# Redesigning an antibody against a Kwoniella barrel protein

The target is a stress-response A/B barrel domain-containing protein from Kwoniella.

Target sequence: MVVYHIVAFKTKSAAGLEPLRQGFLALPEKCLHPKTGKPYITIARGGKQISSEGKDRGMQVCFVMEFENEDDLAYYIDEDPVHEKFKKQAGGEWDVLDVVAMDFNQGVY

Starting antibody Fv, with VH and VL each numbered sequentially: VH: EVQLVQSGAEVKKPGESLKISCKGSGYIGLYYWIGWVRQMPGKGLEWMGIINVYSSKTRYSPSFQGQVTISADKSISTAYLQWSSLKASDTAMYYCARVDSGGFFGWELAYWGQGTLVTVSS VL: QSVLTQPPSVSGAPGQRVTISCTGSSSIVDDDYFVHWYQQLPGTAPKLLIYGNNRRPSGVPDRFSGSKSGTSASLAITGLQSEDEADYYCQSEVSSSRRGVFGGGTKLTVL

Computed backbone of the complex, before any changes:
Amino acid sequence: MVVYHIVAFKTKSAAGLEPLRQGFLALPEKCLHPKTGKPYITIARGGKQISSEGKDRGMQVCFVMEFENEDDLAYYIDEDPVHEKFKKQAGGEWDVLDVVAMDFNQGVY
Amino acid sequence: EVQLVQSGAEVKKPGESLKISCKGSGYIGLYYWIGWVRQMPGKGLEWMGIINVYSSKTRYSPSFQGQVTISADKSISTAYLQWSSLKASDTAMYYCARVDSGGFFGWELAYWGQGTLVTVSS
Amino acid sequence: QSVLTQPPSVSGAPGQRVTISCTGSSSIVDDDYFVHWYQQLPGTAPKLLIYGNNRRPSGVPDRFSGSKSGTSASLAITGLQSEDEADYYCQSEVSSSRRGVFGGGTKLTVL
């Protein structure tokens, strides 16, 4: 079942936002499935937080990824070495202070 | 609120088997890691291993590899720590703990169970 | 052998500042790897105090702070209070294996 992965980030300073954006949007090309050797993130989109409703909780940028199934998402989250390097860069060099992540299947409540 | 509730204290003899549990509740995402930590009487914390409750993928400290089995049942959000044959030196407090950040900051153990005291006396 | 080295004990008077060090090899405590700190009050489970070198969980007072420089990490406690008397542990991961490791622990005594 297709899984949607929503991620929002907050950084300590604006200097971290550009490399974070570039690093995140490069993941669909760089993350390769361990069995096929091919890309497995089917969609990745994102943008600057622009809501004026006061409900953003300080998050500055938001991204959406799509995976064909839960096993591919689990590999991405816990095992993919490209994603692991991204996470270390985000929390270290790029000064990510906080992350909101949510996963769902369309129409499942 | 995330809660981890561990099974009750155990009094055992050397050579007996044992399986203790750690049940999560409150906020249960699909992909999370539970770690097991030993604290021998009067001693410090020892990192034993971790398990992803969804995939059952495990990573053990070298000191505990082959000495215990870490397992999970995702259908009831429960992780387990198991011995096939207890030794007197297994007498300790055993904690389970959950990683909060999804791995962005490594293995920070944000939520802790209350501990399970295991006493193995000959 | 502990891979992360902490002093066995530190002490301070109420109101003072104390620091607790945590030193490891470059493969464990460096720019790429995070250090976490835990407080264990007597007879209780450990509690996460600092994560990701310098980040405070909600509910932890700002008189607790963390820092990391090179292979050394530090927990600082300002405005020391008698309730801070506890054991403090650092933790990191061994990068090549993604396995955790704790420091040996530091007993803080408030005089």
């Amino acid at each position: 079942m297709v899984v949607y992965h929503i991620v929002a980030f907050k950084t300590k300073s604006a200097a971290g936002l550009e490399p974070l954006r570039q690093g995140f949007l490069a993941l669909p090309e760089k993350c390769l499935h361990p069995k096929t050797g091919k890309p497995y993130i089917t969609i990745a989109r994102g943008g600057k937080q622009i809501s004026s409703e006061g409900k953003d909780r300080g998050m500055q940028v938001c991204f959406v990824m799509e995976f064909e199934n839960e096993d591919d998402l689990a590999y991405y989250i816990d095992e993919d070495p490209v994603h692991e390097k991204f996470k270390k860069q985000a929390g270290g060099e790029w000064d990510v202070l906080d992350v909101v992540a949510m996963d769902f299947n369309q129409g499942v409540y | 609120e995330v809660q981890l509730v561990q099974s009750g204290a155990e009094v055992k003899k050397p050579g007996e088997s044992l399986k203790i549990s750690c049940k999560g509740s409150g906020y249960i995402g699909l992909y999370y890691w539970i770690g097991w930590v030993r604290q021998m009487p009067g001693k410090g914390l020892e990192w034993m291993g971790i398990i992803n409750v969804y995939s059952s993928k495990t990573r053990y400290s070298p000191s505990f590899q082959g000495q215990v089995t870490i397992s999970a049942d995702k259908s009831i959000s429960t992780a387990y720590l198991q011995w096939s044959s207890l030794k007197a030196s297994d007498t300790a407090m055993y904690y389970c703990a959950r990683v909060d950040s999804g791995g962005f900051f490594g293995w920070e153990l944000a939520y802790w169970g209350q501990g399970t005291l295991v006493t193995v006396s000959s | 052998q502990s891979v992360l080295t902490q002093p066995p004990s530190v002490s301070g008077a109420p109101g003072q500042r104390v620091t607790i060090s945590c030193t490891g090899s470059s493969s464990i405590v460096d720019d790429d790897y995070f250090v976490h700190w835990y407080q264990q009050l007597p007879g209780t489970a450990p509690k996460l105090l600092i994560y990701g070198n310098n980040r405070r969980p909600s509910g932890v007072p700002d008189r607790f702070s963390g820092s990391k420089s090179g292979t050394s990490a530090s927990l600082a406690i300002t405005g020391l209070q008698s309730e801070d008397e506890a054991d403090y542990y650092c933790q990191s991961e061994v990068s090549s294996s993604r396995r955790g490791v704790f420091g040996g622990g530091t007993k803080l005594t408030v005089l």

All structures and effects on binding here are computed predictions, not measurements.

## 1. VH Tyr31Phe

VH Tyr31, in CDR-H1, hydrogen-bonds to the target's Glu70 backbone and rests against its Leu73 and Ala74. Does a phenylalanine variant gain or lose affinity?

Neither: predicted affinity is conserved, and the starting design remains the template. The new ring touches target Glu70, Leu73, Ala74, Ile77 and Asp103, so broader packing may offset the missing hydroxyl.

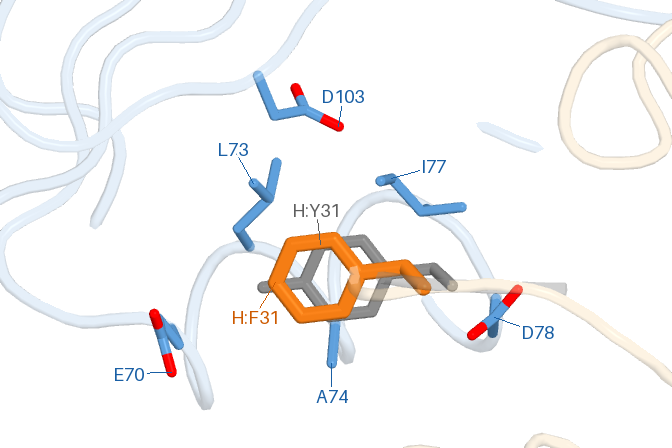
VH Tyr31Phe, old side chain gray and new orange, with target Glu70, Leu73, Ala74, Ile77 and Asp103 in blue. Throughout, dashed lines are the polar contacts of just the one model drawn; the discussion ignores those that don't recur across predictions.

## 2. VH Trp107Tyr

VH Trp107, in CDR-H3, makes no lasting target contact. Is tyrosine here affinity-enhancing, affinity-reducing or neutral?

It is predicted to enhance affinity, and this variant becomes the template. VH Tyr107 hydrogen-bonds to target Glu84, probably because its hydroxyl reaches a carboxylate the indole could not. Elsewhere, VH Tyr31 gains a hydrogen bond to target Asp103, while VL Arg55 loses its bond to the target's Gly91 backbone.

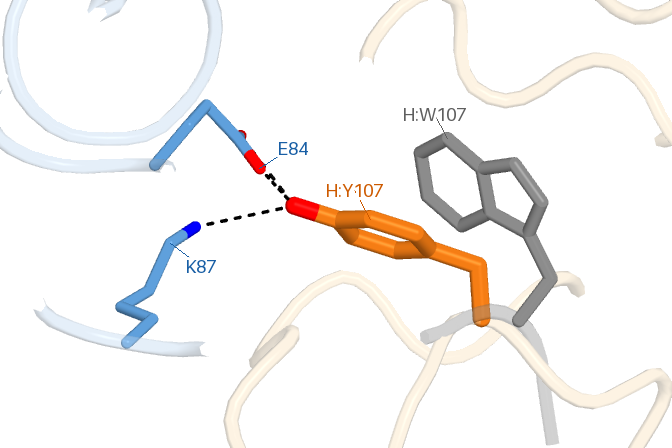
VH Trp107Tyr with target Glu84 and Lys87.

## 3. VH Tyr31Gly, Gly102Leu and Tyr107Pro

VH Tyr31 now touches target Leu73, Ile77 and Asp103. The VH Gly102 backbone bonds to target Lys87, and VH Tyr107 to target Glu84. Do glycine, leucine and proline, respectively, reduce affinity?

Yes, predicted affinity falls, and the template stays. Those hydrogen bonds disappear, as does the ring packing at VH 31, and VH Phe104 leaves target Phe86. Lost aromatic contacts or a distorted CDR-H3 could each be responsible.

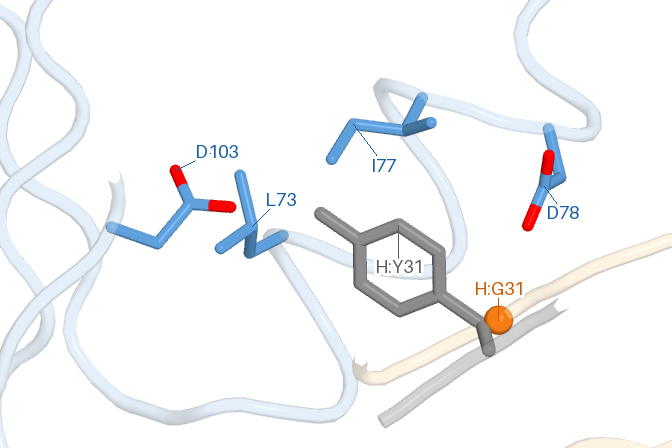
VH Tyr31Gly with target Leu73, Ile77, Asp78 and Asp103.

## 4. VH Gly103Tyr

VH Gly103, in CDR-H3, only grazes target Lys87. Is the tyrosine version a better binder than the template?

No, it is predicted to be poorer and is dropped. The ring lies against target Glu84, but VH Phe104 loses target Phe86, and VH Tyr31 loses target Ile77 and Asp103. The added bulk may shift how the loops sit.

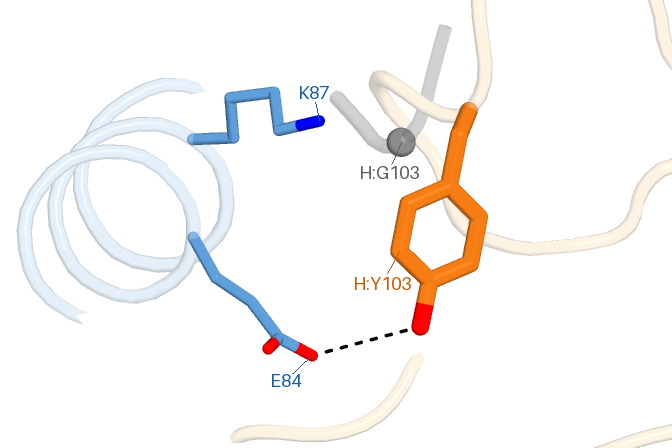
VH Gly103Tyr with target Glu84 and Lys87.

## 5. VH Tyr31Phe on the current template

With VH Tyr107 present, VH Tyr31 bonds to target Asp103 and leans on target Leu73 and Ile77. Would phenylalanine now make binding worse or better?

Neither, by prediction, so tyrosine stays. VH Phe31 settles against target Leu73 and Ala74 without the hydrogen bond, suggesting that the ring matters more than its hydroxyl.

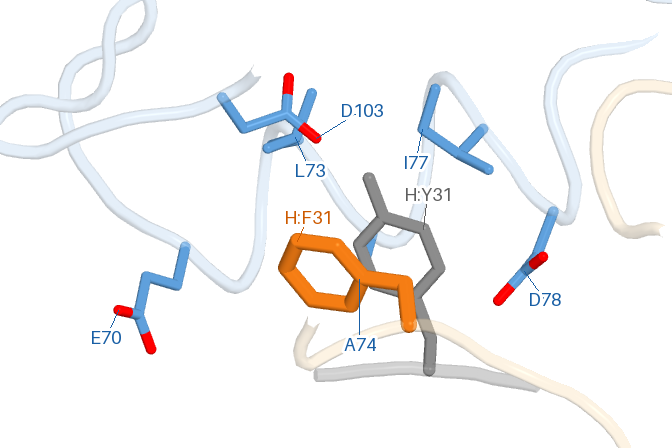
VH Tyr31Phe with target Leu73, Ala74, Ile77 and Asp103.

## 6. VH Arg59Ser, VL Phe34Leu and VL Arg98Tyr

VH Arg59 has no stable target partner, VL Phe34 covers target Gly91, and VL Arg98 forms a salt bridge with target Glu84 near the target's like-charged Lys87. Could serine, leucine and tyrosine boost binding?

No, they are expected to reduce it, and none is kept. VL Tyr98 touches target Glu84 and bonds to the target's Asp78 backbone, while VL Leu34 scarcely reaches target Gly91. Lost charge pairing and thinner packing may both contribute.

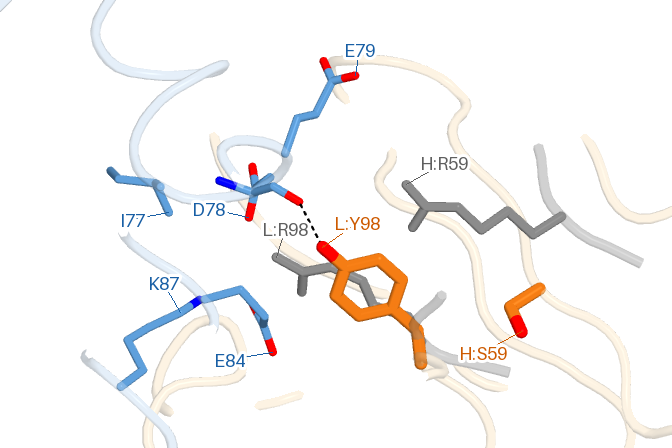
VL Arg98Tyr and VH Arg59Ser with target Asp78, Glu79, Glu84 and Lys87.

## 7. VL Arg55Phe

VL Arg55, in CDR-L2, hydrogen-bonds to the backbone of target Val96. Does the phenylalanine variant gain or lose affinity?

It loses a great deal of predicted affinity and is discarded. The variant cannot be placed reliably on the target, so its contacts are unknown. Phenylalanine cannot donate a hydrogen bond to a backbone carbonyl, so the replacement plausibly removes an anchor.

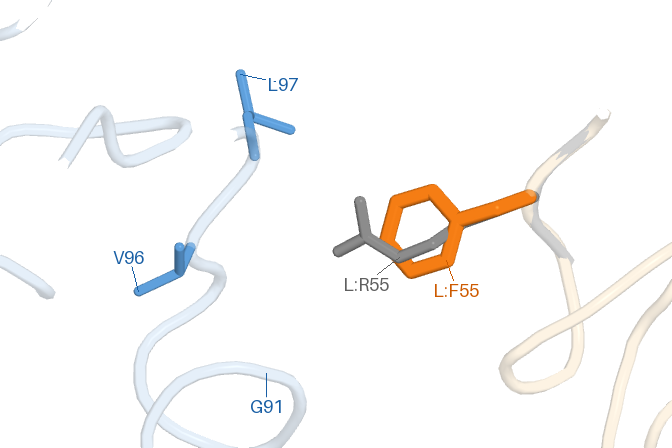
VL Arg55Phe, laid onto the template's pose, with target Gly91, Val96 and Leu97.

## 8. VH Leu30Lys, VH Gly103Trp and VL Tyr33Asp

VH Leu30 rests on target Glu70, while VH Gly103 and VL Tyr33 brush target Lys87 and Lys88, respectively. Are lysine, tryptophan and aspartate together affinity-enhancing, affinity-reducing or neutral?

They are modelled as affinity-reducing, so the template stands. VL Asp33 gains a salt bridge to target Lys88, but VH Lys30 loses contact, VH Trp103 only skims the surface, and VH Tyr107 no longer bonds to target Glu84. Bulk at VH 103 is again a suspect, though it is not isolated here.

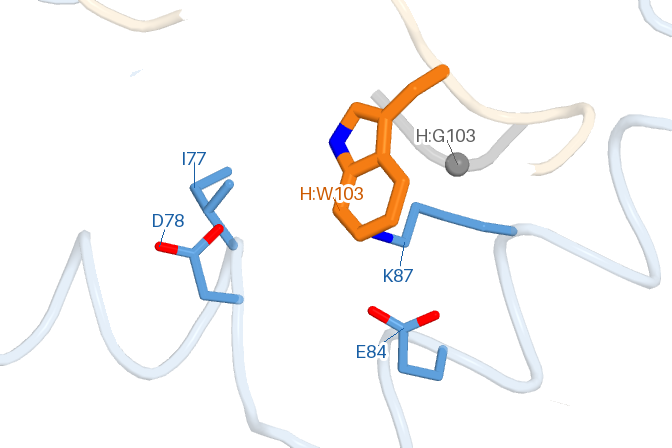
VH Gly103Trp with target Ile77, Asp78, Glu84 and Lys87.

## 9. VH Tyr31Phe, VH Tyr54His and VL Phe34Ile

VH Tyr31 contacts target Leu73, Ile77 and Asp103. VH Tyr54, in CDR-H2, bonds to target Asp71 and touches target Ala74, and VL Phe34 covers target Gly91. Do phenylalanine, histidine and isoleucine reduce affinity?

No, computed affinity is about level, and the template is unchanged. VH Phe31 meets target Glu70, Leu73 and Ala74, VH His54 keeps only faint contacts, and VL Ile34 has no persistent ones. The contacts given up appear dispensable in this setting.

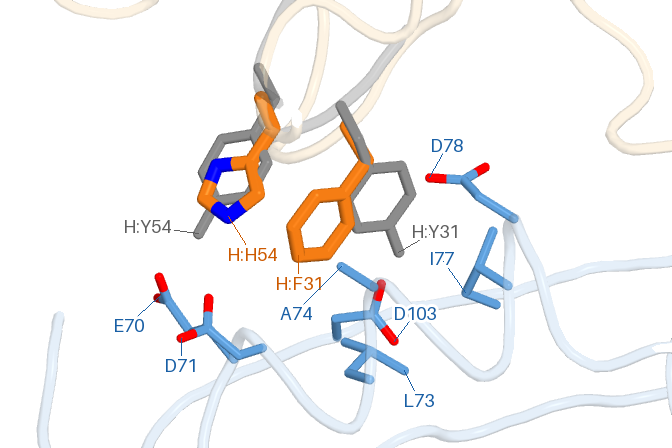
VH Tyr31Phe and Tyr54His with target Glu70, Asp71, Leu73 and Ala74.

## 10. VH Phe104Leu, VH Phe105Asp and VL Phe34Leu

VH Phe104 nestles among target Phe9, Phe86, Lys87, Ala90 and Val99. VH Phe105 lies on target Gly91 and Val96, and VL Phe34 also meets that glycine. Is the version with leucine, aspartate and leucine a better binder?

No, it is predicted to be far poorer and is set aside. No dependable binding geometry emerges. Shrinking the pocket residue and putting a charge against a nonpolar surface are likely causes, but their shares cannot be separated.

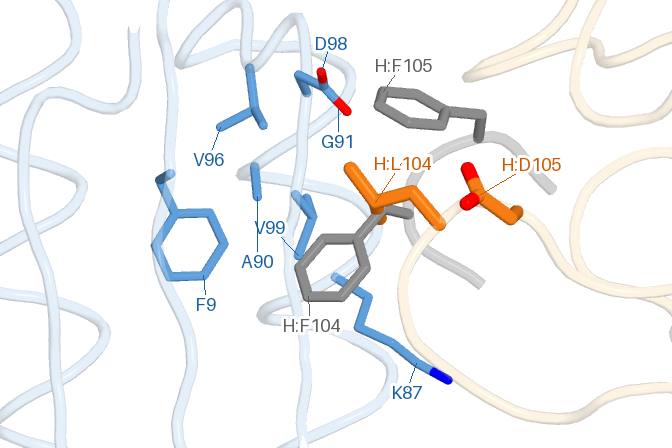
VH Phe104Leu and Phe105Asp with target Phe9, Ala90, Gly91, Val96 and Val99.

## 11. VH Arg59Lys

VH Arg59, in CDR-H2, has no regular contact with the target. Would lysine make binding worse or better?

Neither, according to the prediction, and arginine stays. Lysine keeps the charge and also finds no partner. VL Arg98 loses its salt bridge to target Glu84, which suggests that this bridge alone does not explain variant 6.

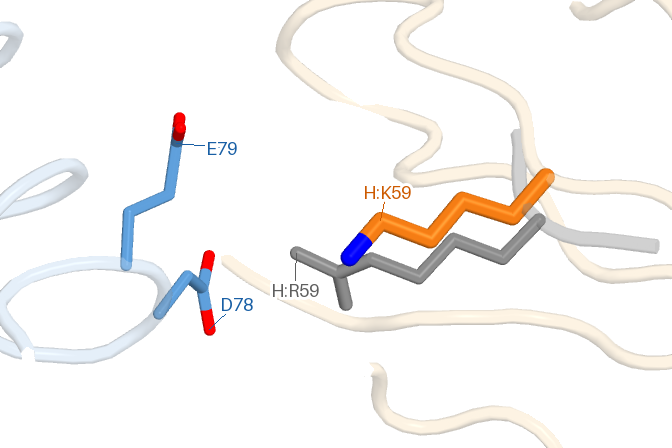
VH Arg59Lys with target Asp78 and Glu79.

## 12. VH Trp33Arg, Phe104Tyr and Glu108Ser

VH Trp33, in CDR-H1, touches and hydrogen-bonds to target Asp78. VH Phe104 fills the pocket by target Phe9, and VH Glu108 makes no consistent contact. Could arginine, tyrosine and serine boost binding?

Yes, they are predicted to boost it, and all three enter the template. VH Arg33 forms a salt bridge with target Asp78, VH Tyr104 keeps the pocket contacts, and VH Ser108 stays unengaged. The VL Asp32 backbone now bonds to target Lys88, and VL Arg55 regains the target's Gly91 backbone. Adding a positive charge and removing a negative one may suit this acidic surface, though no single replacement can be credited.

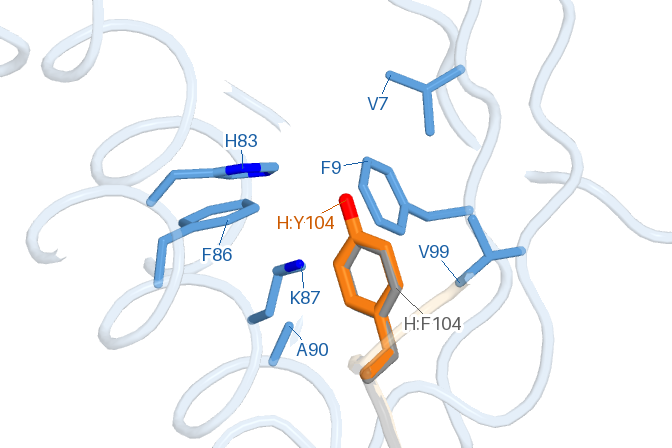
VH Phe104Tyr with target Phe9, Phe86, Lys87, Ala90 and Val99.

## 13. VH Ser55Thr

VH Ser55, in CDR-H2, has no settled target contact. Does the threonine variant gain or lose affinity?

Neither: modelled affinity is conserved, and serine stays. Threonine just brushes target Ala74, so its extra methyl probably buries too little surface to matter.

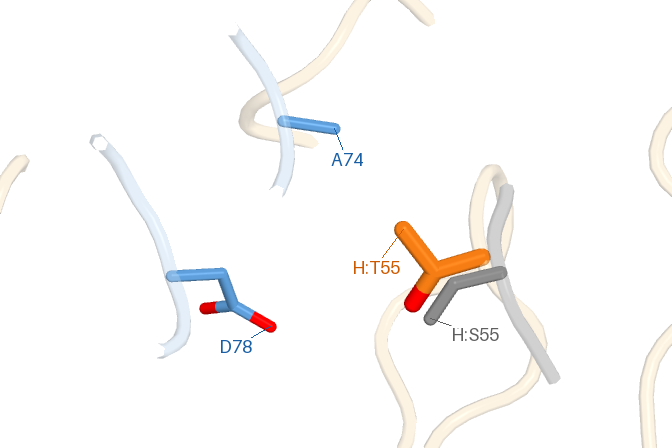
VH Ser55Thr with target Ala74 and Asp78.

## 14. VH Gly29Ser, Val53Leu and Ala110Gly

VH Gly29, Val53 and Ala110 lie in CDR-H1, H2 and H3, and none holds on to the target. Are serine, leucine and glycine affinity-enhancing, affinity-reducing or neutral?

They are predicted to be neutral and are not carried forward. The new residues remain off the interface. VH Tyr31 picks up target Leu73 and Ala74, and VH Tyr54 takes over target Glu70 from VH Leu30, apparently an even exchange.

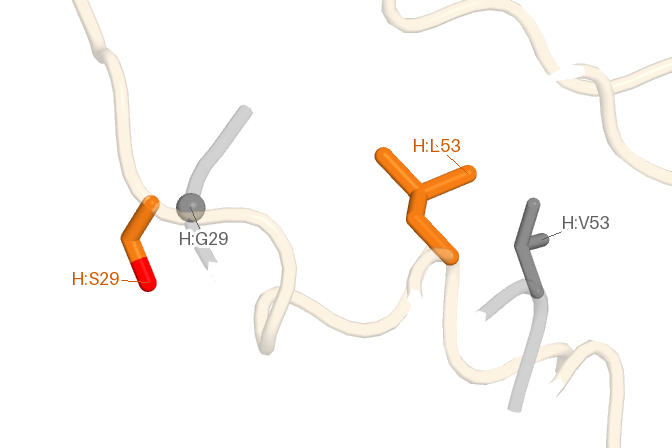
VH Gly29Ser and Val53Leu, with no target residue close enough to draw.

## 15. VL Tyr33Phe

VL Tyr33, in CDR-L1, makes glancing contact with target Lys88. Does phenylalanine reduce affinity?

No, predicted affinity holds, as does the template. The ring sits more fully against target Lys88, perhaps balancing the hydrogen bonds lost from VL Asp32 to that lysine and from VL Arg55 to target Gly91.

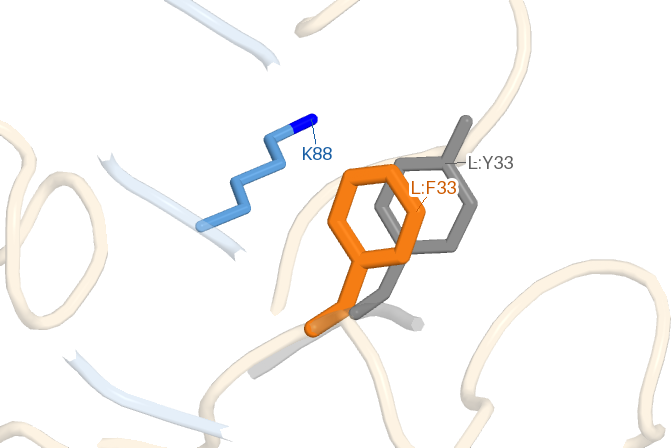
VL Tyr33Phe with target Lys88.

## 16. VL Phe34Asp, Arg55Ile and Ser96Lys

VL Phe34 lies across target Lys88, Gly91 and Gly92. VL Arg55 bonds to the backbones of target Gly91 and Val96, while VL Ser96 is unengaged. Is the version with aspartate, isoleucine and lysine a better binder?

No, it is predicted to be far poorer and is dropped. VL Ile55 touches target Leu97 but loses the backbone bonds, and neither VL Asp34 nor VL Lys96 finds a partner. VH Phe105 also loses target Gly91, and VH Tyr107 its bond to target Glu84. Variant 7 points to the missing arginine, though the other replacements may contribute.

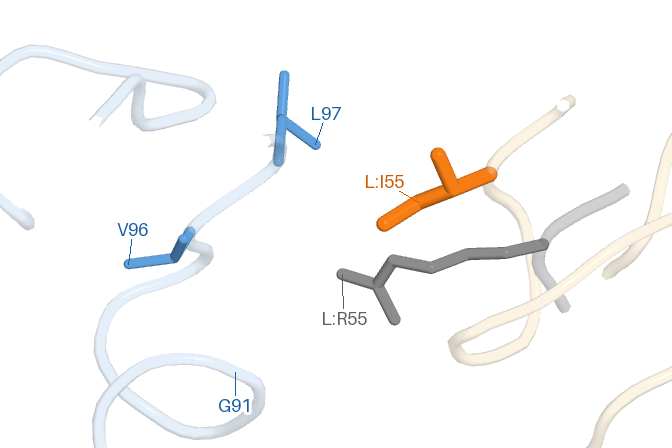
VL Arg55Ile with target Gly91, Val96 and Leu97.

## What this target wants from a binder

The best design is variant 12, carrying VH Trp33Arg, Phe104Tyr, Trp107Tyr and Glu108Ser. It is predicted to bind far better than the start, with moderate confidence in the modelled interface.

Final sequence: VH: EVQLVQSGAEVKKPGESLKISCKGSGYIGLYYRIGWVRQMPGKGLEWMGIINVYSSKTRYSPSFQGQVTISADKSISTAYLQWSSLKASDTAMYYCARVDSGGYFGYSLAYWGQGTLVTVSS VL: QSVLTQPPSVSGAPGQRVTISCTGSSSIVDDDYFVHWYQQLPGTAPKLLIYGNNRRPSGVPDRFSGSKSGTSASLAITGLQSEDEADYYCQSEVSSSRRGVFGGGTKLTVL

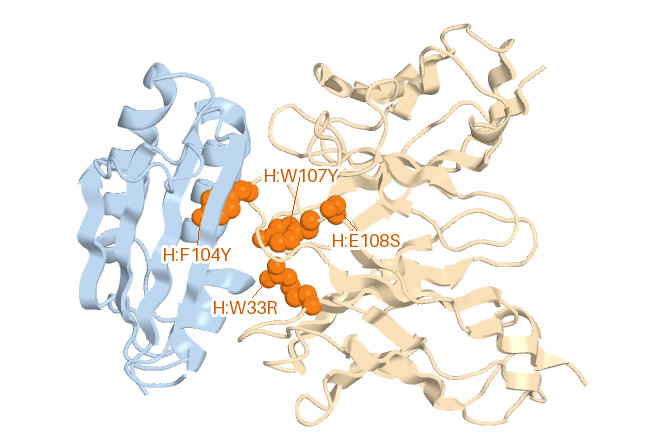
The final complex, with the target pale blue, the binder pale orange and side chains that differ from the start as orange spheres.

The predictions favor an aromatic CDR-H3: phenylalanine or tyrosine at VH 104 in the pocket around target Phe9 and Phe86, and phenylalanine at VH 105 over target Gly91 and Val96. Single replacements give the clearest support to tyrosine at VH 107, bonding to target Glu84, and arginine at VL 55, holding the target's Val96 backbone. Arginine at VH 33 appears to suit target Asp78, though it is tested only in combination. Either phenylalanine or tyrosine serves at VH 31.

The predictions argue against bulky rings at VH 103, hydrophobic replacements for VL Arg55, and combinations that strip the rings from VH 104 and 105. A new contact offers little predicted benefit when it unsettles the existing ones.